Researcher: What is the target, and where does the binder sit?

Modeller: It is a bacterial carrier domain-containing protein. An antibody Fv covers a patch of helices and loops with both hydrophobic and acidic side chains. All structures and binding outcomes here are computed predictions, not measurements.

Researcher: The target sequence is: MKEKIVAIIREMAAEYGWSVVSDFSDDTVLLESGLDSLGFAILVARLEEELQYDPFSMMDEPVYPRTLGEFVAVYERYAS

The starting Fv, numbered sequentially along each chain, is: VH: EVQLVQSGAEVKKPGASVKVSCKASGFNILNLRIHWVRQRPGQGLEWIGWILGRLGKTMFDPKFQGKARITVDASISTAYLELSRLRSDDTAVYYCSRGDRTYWGQGTLVTVSS VL: AVVMTQTPLSLPVTLGQPASISCKSSQSLLNPNGITYLNWFQQRPGQSPKRLIYLVLVRASGVPDRFSGSGSGTDFTLKISRVEAEDLGVYYCWQRLGNDYTFGQGTKLEIK

Folding the sequences together gives this model.
Amino acid sequence: MKEKIVAIIREMAAEYGWSVVSDFSDDTVLLESGLDSLGFAILVARLEEELQYDPFSMMDEPVYPRTLGEFVAVYERYAS
Amino acid sequence: EVQLVQSGAEVKKPGASVKVSCKASGFNILNLRIHWVRQRPGQGLEWIGWILGRLGKTMFDPKFQGKARITVDASISTAYLELSRLRSDDTAVYYCSRGDRTYWGQGTLVTVSS
Amino acid sequence: AVVMTQTPLSLPVTLGQPASISCKSSQSLLNPNGITYLNWFQQRPGQSPKRLIYLVLVRASGVPDRFSGSGSGTDFTLKISRVEAEDLGVYYCWQRLGNDYTFGQGTKLEIK
């Protein structure tokens, strides 16, 4: 899961010309990695298309993660 | 390929009910919201509601509360819209769409006439 | 409930010229997460709606670059830089604020 998410971030960075951090770790804060709020929203939309599910819609109260590790954990929790 | 395929056209009398189907392929129908939208002749799009089958949760526009029912049968990968107490102004094309709204069904014409 | 108001409702155009469609919401569409879920849809005659723009300004896959979206808060715009014959039809904005989903009335793009 983590590798797929990081690959998509790098694809988006190349596609949109964004400068992102060279290394992604579980402690990487997504909104400090070169993604802004719009970039984060595009990432979530892209992942819905690629993965065919949206874990945030499955939450009773959606909480958007701060770090890459937390973000990966959300997708892993709701993976079929 | 992701597809949403709807049931055929229906002709109903006022006071009857109708149940429109939307068969999903290429994804797990429980894992994404399925929206229902209608379009009356010569008019714009109206959102009816959605279902999230994984949670058994529905939401409706207040105009359709108590008139529309949305269900899903995961065993046949199909969502349903049921409208009760039909009136002539319920004559419309009814669409299903997936939560990302990239994929739409082909539409189902429901005609309500005396 | 959020009300979406589109202007104009009918937009006669000459092919090759630009077009601009406005969508205004009755309240800010900025969600608590800092994201604005404002979409633009195209519906050609006799067809299902097609998503053009999402997240205010992001073109959906396969949408030509002559389409662009902009705006924030309550005011949003769809622009077509050079109208082609295939662009004729009706354009809708659609918003999501929490669980509230609302269409604009639609704007019919038609030949002068």

Taking that as the template, how does VL L55->Y look for binding?

Modeller: Very poor; predicted binding deteriorates sharply. In CDR-L2, the leucine rests against target L38, A41 and I42, whereas the mutant has no reliable pose. Tyrosine is probably too bulky for this hydrophobic spot.

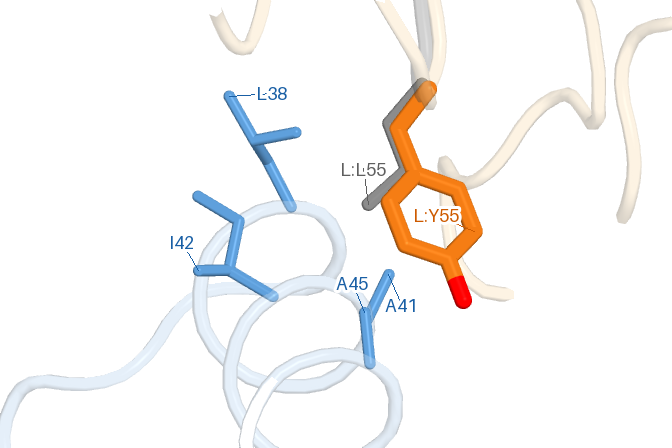
VL L55->Y is overlaid on the template's pose near target L38, A41, I42 and A45, with the old side chain gray, the new orange and the target blue. Only one of the repeated predictions is pictured each time, with dashes for its possible hydrogen bonds; a bond that most other predictions lack is treated as absent in the text.

Researcher: Is VH F27->G better, worse or a tie?

Modeller: Worse, by prediction. The CDR-H1 phenylalanine lies against target Q52, and with glycine the placement becomes uncertain. Losing the ring removes that surface and may also loosen the loop.

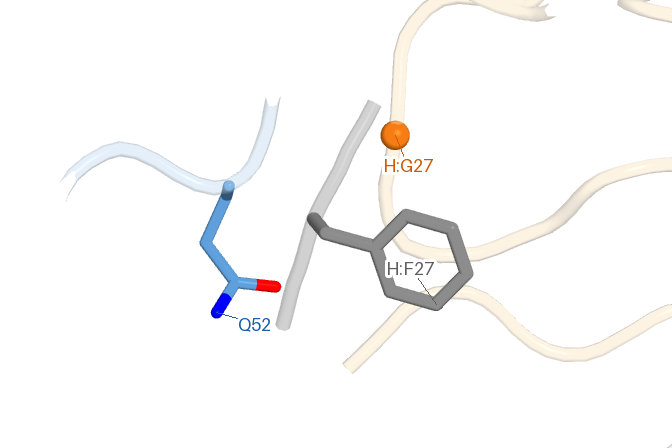
VH F27->G is shown beside target Q52.

Researcher: Would VH D100->R tighten or loosen the grip?

Modeller: Tighten it, the model predicts. The CDR-H3 aspartate makes a backbone hydrogen bond to target E48 but puts two negative charges close together. Arginine keeps that bond, forms salt bridges with target E48 and D54, and touches A45. Turning repulsion into attraction likely explains the gain. This mutant becomes the template.

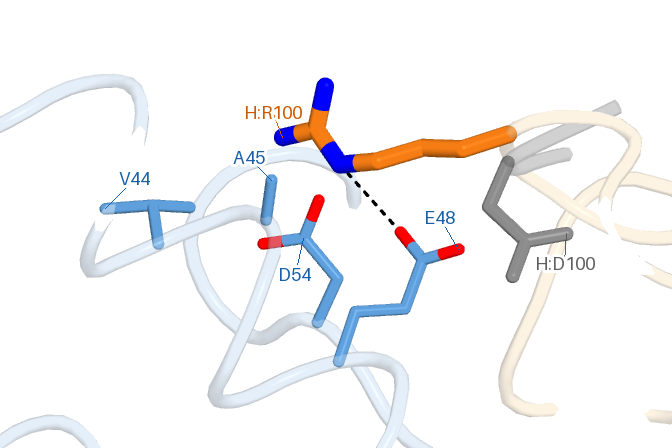
VH D100->R is shown with target V44, A45, E48 and D54.

Researcher: In what direction, if any, would VL Y54->L move binding?

Modeller: Downward, as modelled. This framework tyrosine covers target A45, which leucine only grazes. A broad ring seems better able to reach so small a side chain.

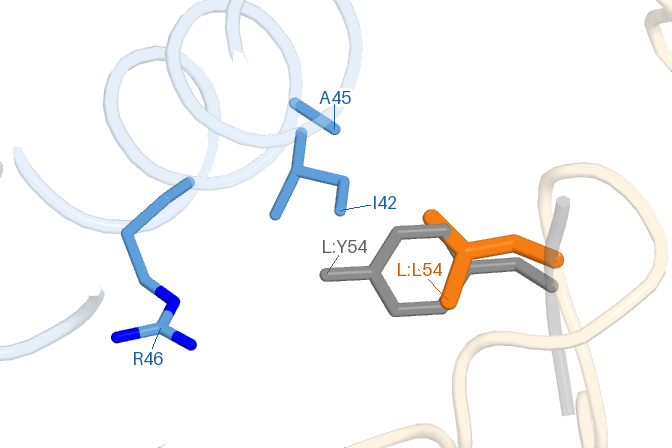
VL Y54->L is shown with target I42, A45 and R46.

Researcher: Explain what VH T102->W does to binding.

Modeller: It severely impairs predicted binding. The CDR-H3 threonine just brushes target E49, and tryptophan leaves no dependable pose. Such light contact need not mean there is room for a large ring.

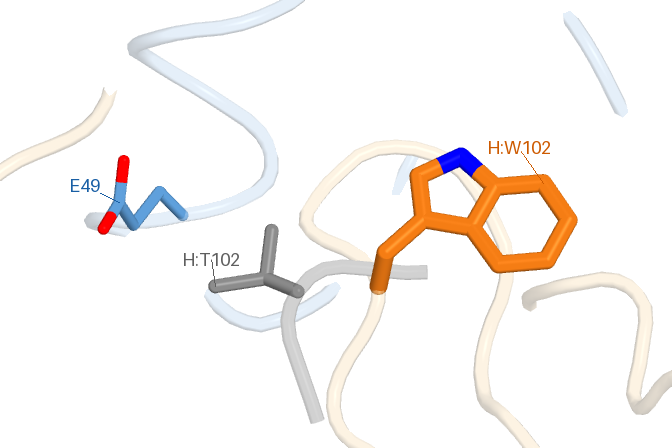
VH T102->W is overlaid on the template's pose near target E49.

Researcher: How does VL V58->W look?

Modeller: Very poor, with a steep predicted decline. The CDR-L2 valine meets target I42, but the mutant cannot be placed with confidence. Tryptophan may crowd a contact suited to something compact.

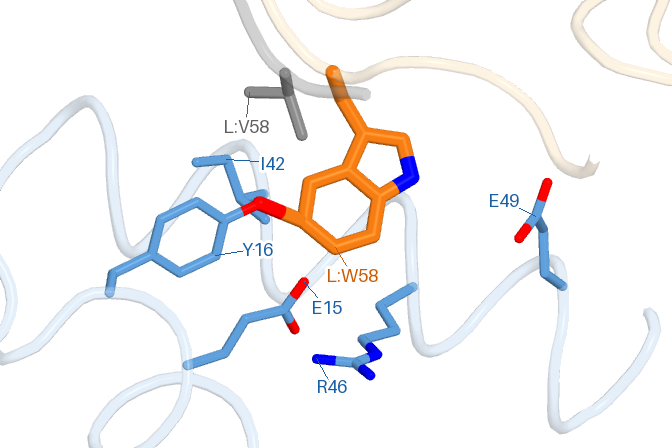
VL V58->W is shown with target E15, Y16, I42, R46 and E49.

Researcher: How would you tag VH R100->H?

Modeller: Far worse, in the prediction. Arginine pairs with target E48 and D54, while histidine yields no trustworthy pose. Shorter and mostly neutral, it presumably cannot replace those salt bridges.

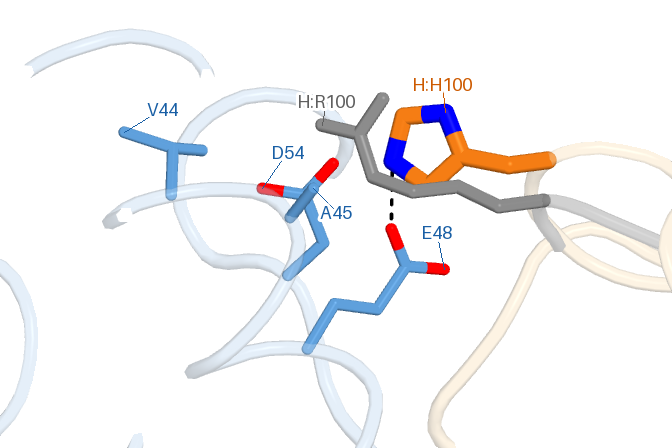
VH R100->H is shown with target V44, A45, E48 and D54.

Researcher: Would VH N31->D tighten or loosen the hold?

Modeller: The model expects it to loosen greatly. The CDR-H1 asparagine nestles against target Y53 and M58; aspartate gives no settled pose. Their shapes are similar, so the likely cost is partly burying a negative charge against an already acidic target.

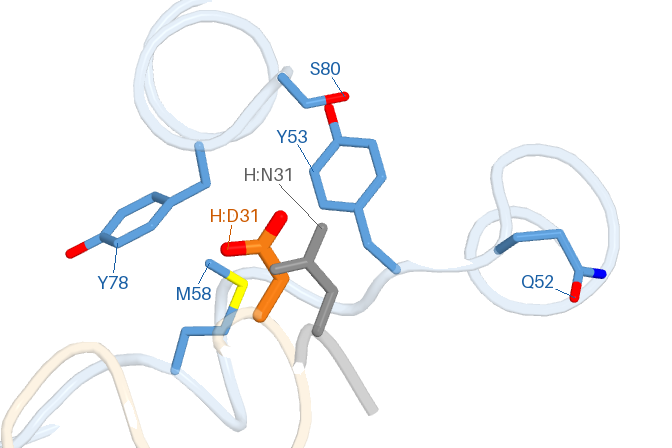
VH N31->D is shown with target Q52, Y53, M58, Y78 and S80.

Researcher: Which way, if any, would VH R100->Y move binding?

Modeller: Far downward, by prediction. Arginine's contacts with target A45, E48 and D54 give way to an uncertain placement. As with histidine, a ring seems a poor substitute for a long, flexible, positive side chain.

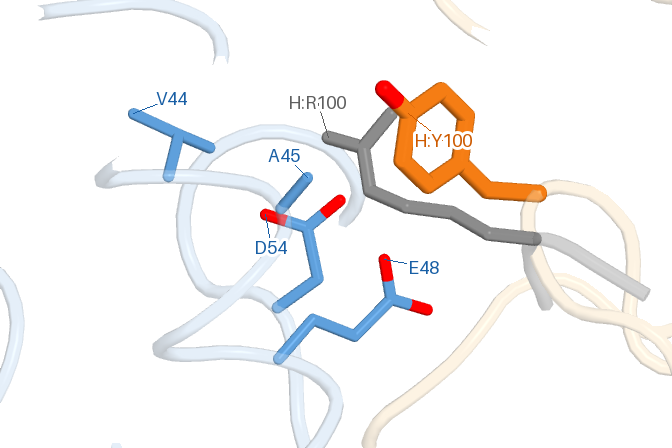
VH R100->Y is shown with target V44, A45, E48 and D54.

Researcher: What does VL V58->M do?

Modeller: It impairs modelled binding. Methionine keeps valine's contact with target I42 and also reaches Y16, while VL N33 gains a hydrogen bond to target Y64. Those additions don't explain the decline, though both larger residues tried here fare worse than valine.

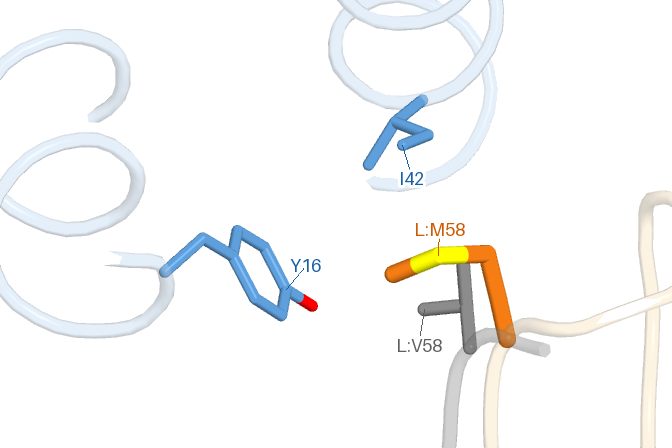
VL V58->M is shown with target Y16 and I42.

Researcher: How does VH L55->V look for binding?

Modeller: Promising: predicted binding improves. Like leucine, valine at this CDR-H2 position touches target M58. Elsewhere, VH L52 gains packing against target S57 and M58, and VH G26 gains a backbone hydrogen bond to target Q52. The shorter side chain may let the loops settle closer. This is the new template.

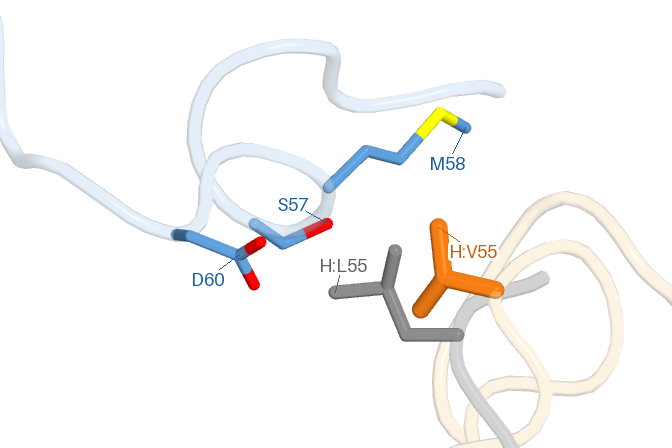
VH L55->V is shown with target S57, M58 and D60.

Researcher: Is VL N31->D better, worse or a tie?

Modeller: About a tie, as computed. Neither residue at this CDR-L1 position keeps steady contact with the target, which is probably why the charge is tolerated here, unlike at VH N31. The template keeps asparagine.

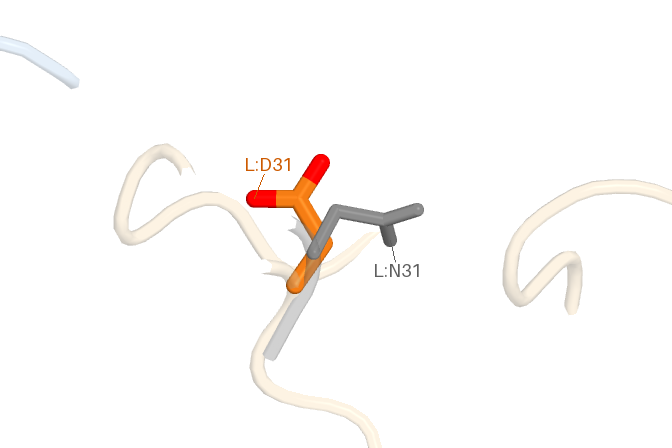
VL N31->D is shown with no target residue close enough to draw.

Researcher: Would VL L57->D tighten or loosen the grip?

Modeller: Loosen it, according to the model. The CDR-L2 leucine leans on target L38, which aspartate scarcely reaches. A short, charged side chain is a poor partner for that greasy surface.

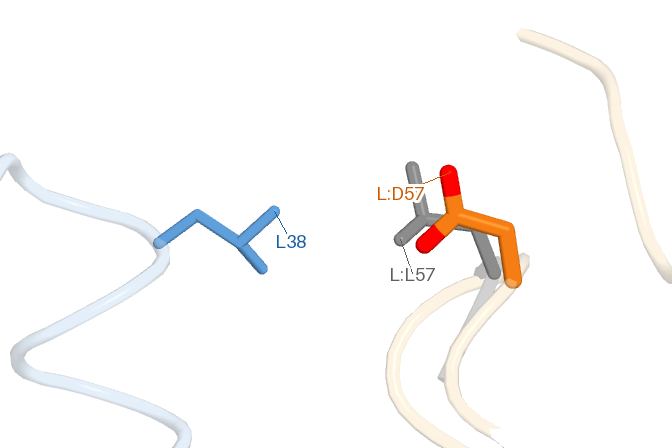
VL L57->D is shown beside target L38.

Researcher: In what direction, if any, would VH R98->K shift binding?

Modeller: Downward, in the prediction. Both residues hydrogen-bond to target Q52 from CDR-H3, but the mutant loses the VH G26 backbone bond to Q52 and a contact between VH R54 and target Y78. Arginine's broader head may help position the surrounding loops.

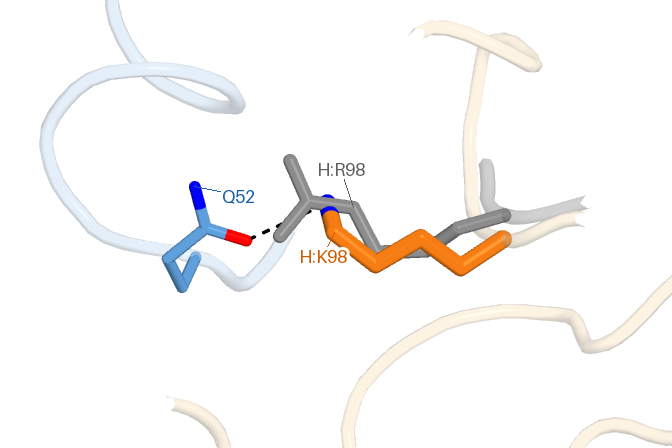
VH R98->K is shown beside target Q52.

Researcher: Explain what VH L32->E does.

Modeller: It greatly impairs predicted binding. The CDR-H1 leucine is tucked against target E48, Q52 and Y53, and no convincing pose emerges with glutamate. The substitution likely sacrifices hydrophobic packing while setting one acid beside another.

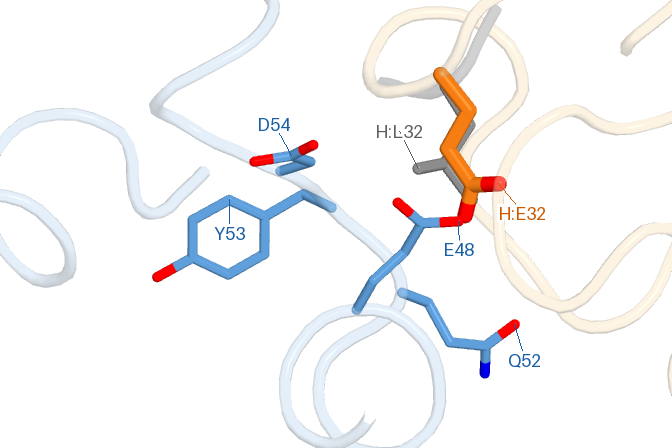
VH L32->E is overlaid on the template's pose near target E48, Q52, Y53 and D54.

Researcher: How does VH R101->A look?

Modeller: Promising, with better predicted binding. Neither residue at this CDR-H3 position touches the target consistently, so contacts don't explain the gain; an effect on loop shape is only a guess. The substitution joins the template.

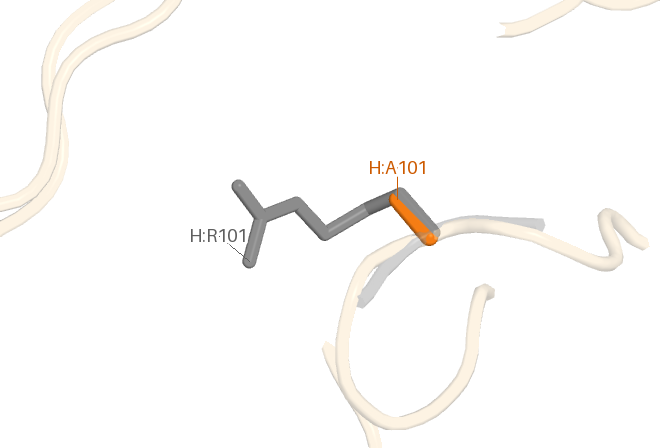
VH R101->A is shown with no target residue close enough to draw.

Researcher: How would you tag VL N33->M?

Modeller: Roughly a tie, as modelled. Asparagine and methionine both lie against target Y64 from CDR-L1, so extra hydrophobicity appears to add little. The template stays as it is.

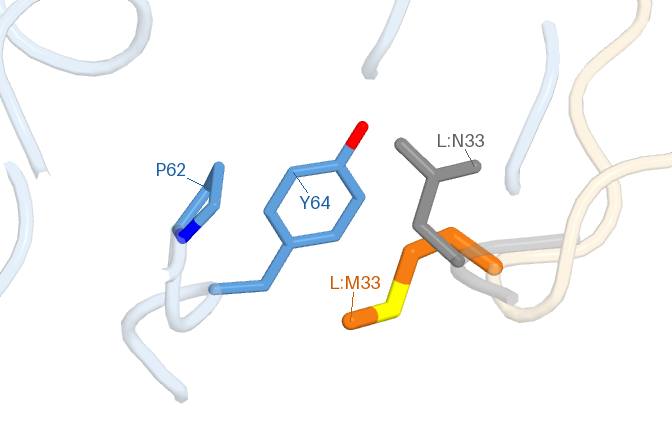
VL N33->M is shown with target P62 and Y64.

Researcher: Which design comes out best overall?

Modeller: The one carrying VH D100->R, L55->V and R101->A, with VL unchanged. It has a confidently modelled interface and far better predicted binding than the start.

Its sequence is: VH: EVQLVQSGAEVKKPGASVKVSCKASGFNILNLRIHWVRQRPGQGLEWIGWILGRVGKTMFDPKFQGKARITVDASISTAYLELSRLRSDDTAVYYCSRGRATYWGQGTLVTVSS VL: AVVMTQTPLSLPVTLGQPASISCKSSQSLLNPNGITYLNWFQQRPGQSPKRLIYLVLVRASGVPDRFSGSGSGTDFTLKISRVEAEDLGVYYCWQRLGNDYTFGQGTKLEIK

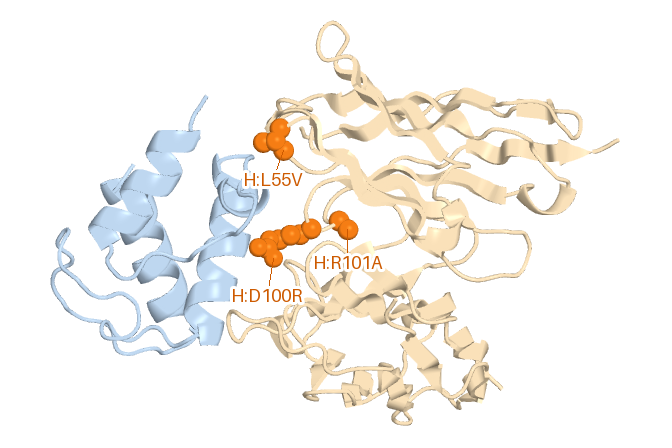
The whole final complex is shown with the target pale blue, the binder pale orange and side chains that differ from the start as orange spheres.

Researcher: What does this target want from a binder?

Modeller: The predictions favor positive and polar partners for its acidic stretch. In the best design, VH R100 forms a salt bridge with target E48, VH R98 pairs with target E49 and hydrogen-bonds to Q52, and VH T102 hydrogen-bonds to target E49. Arginine beats the alternatives tried at both VH 98 and 100.

They also favor modestly sized hydrophobic residues: VL L55, L57 and V58 over target L38, A41 and I42, VH L32 against target Q52 and Y53, and VH V55 on target M58. The rings of VH F27 and VL Y54 are worth keeping, as is neutral VH N31, and alanine is preferred to arginine at VH 101.

They argue against acids at VH 31, 32 and 100 or VL 57, large rings at VL 55 or VH 102, and enlarging VL V58, even when that adds contacts.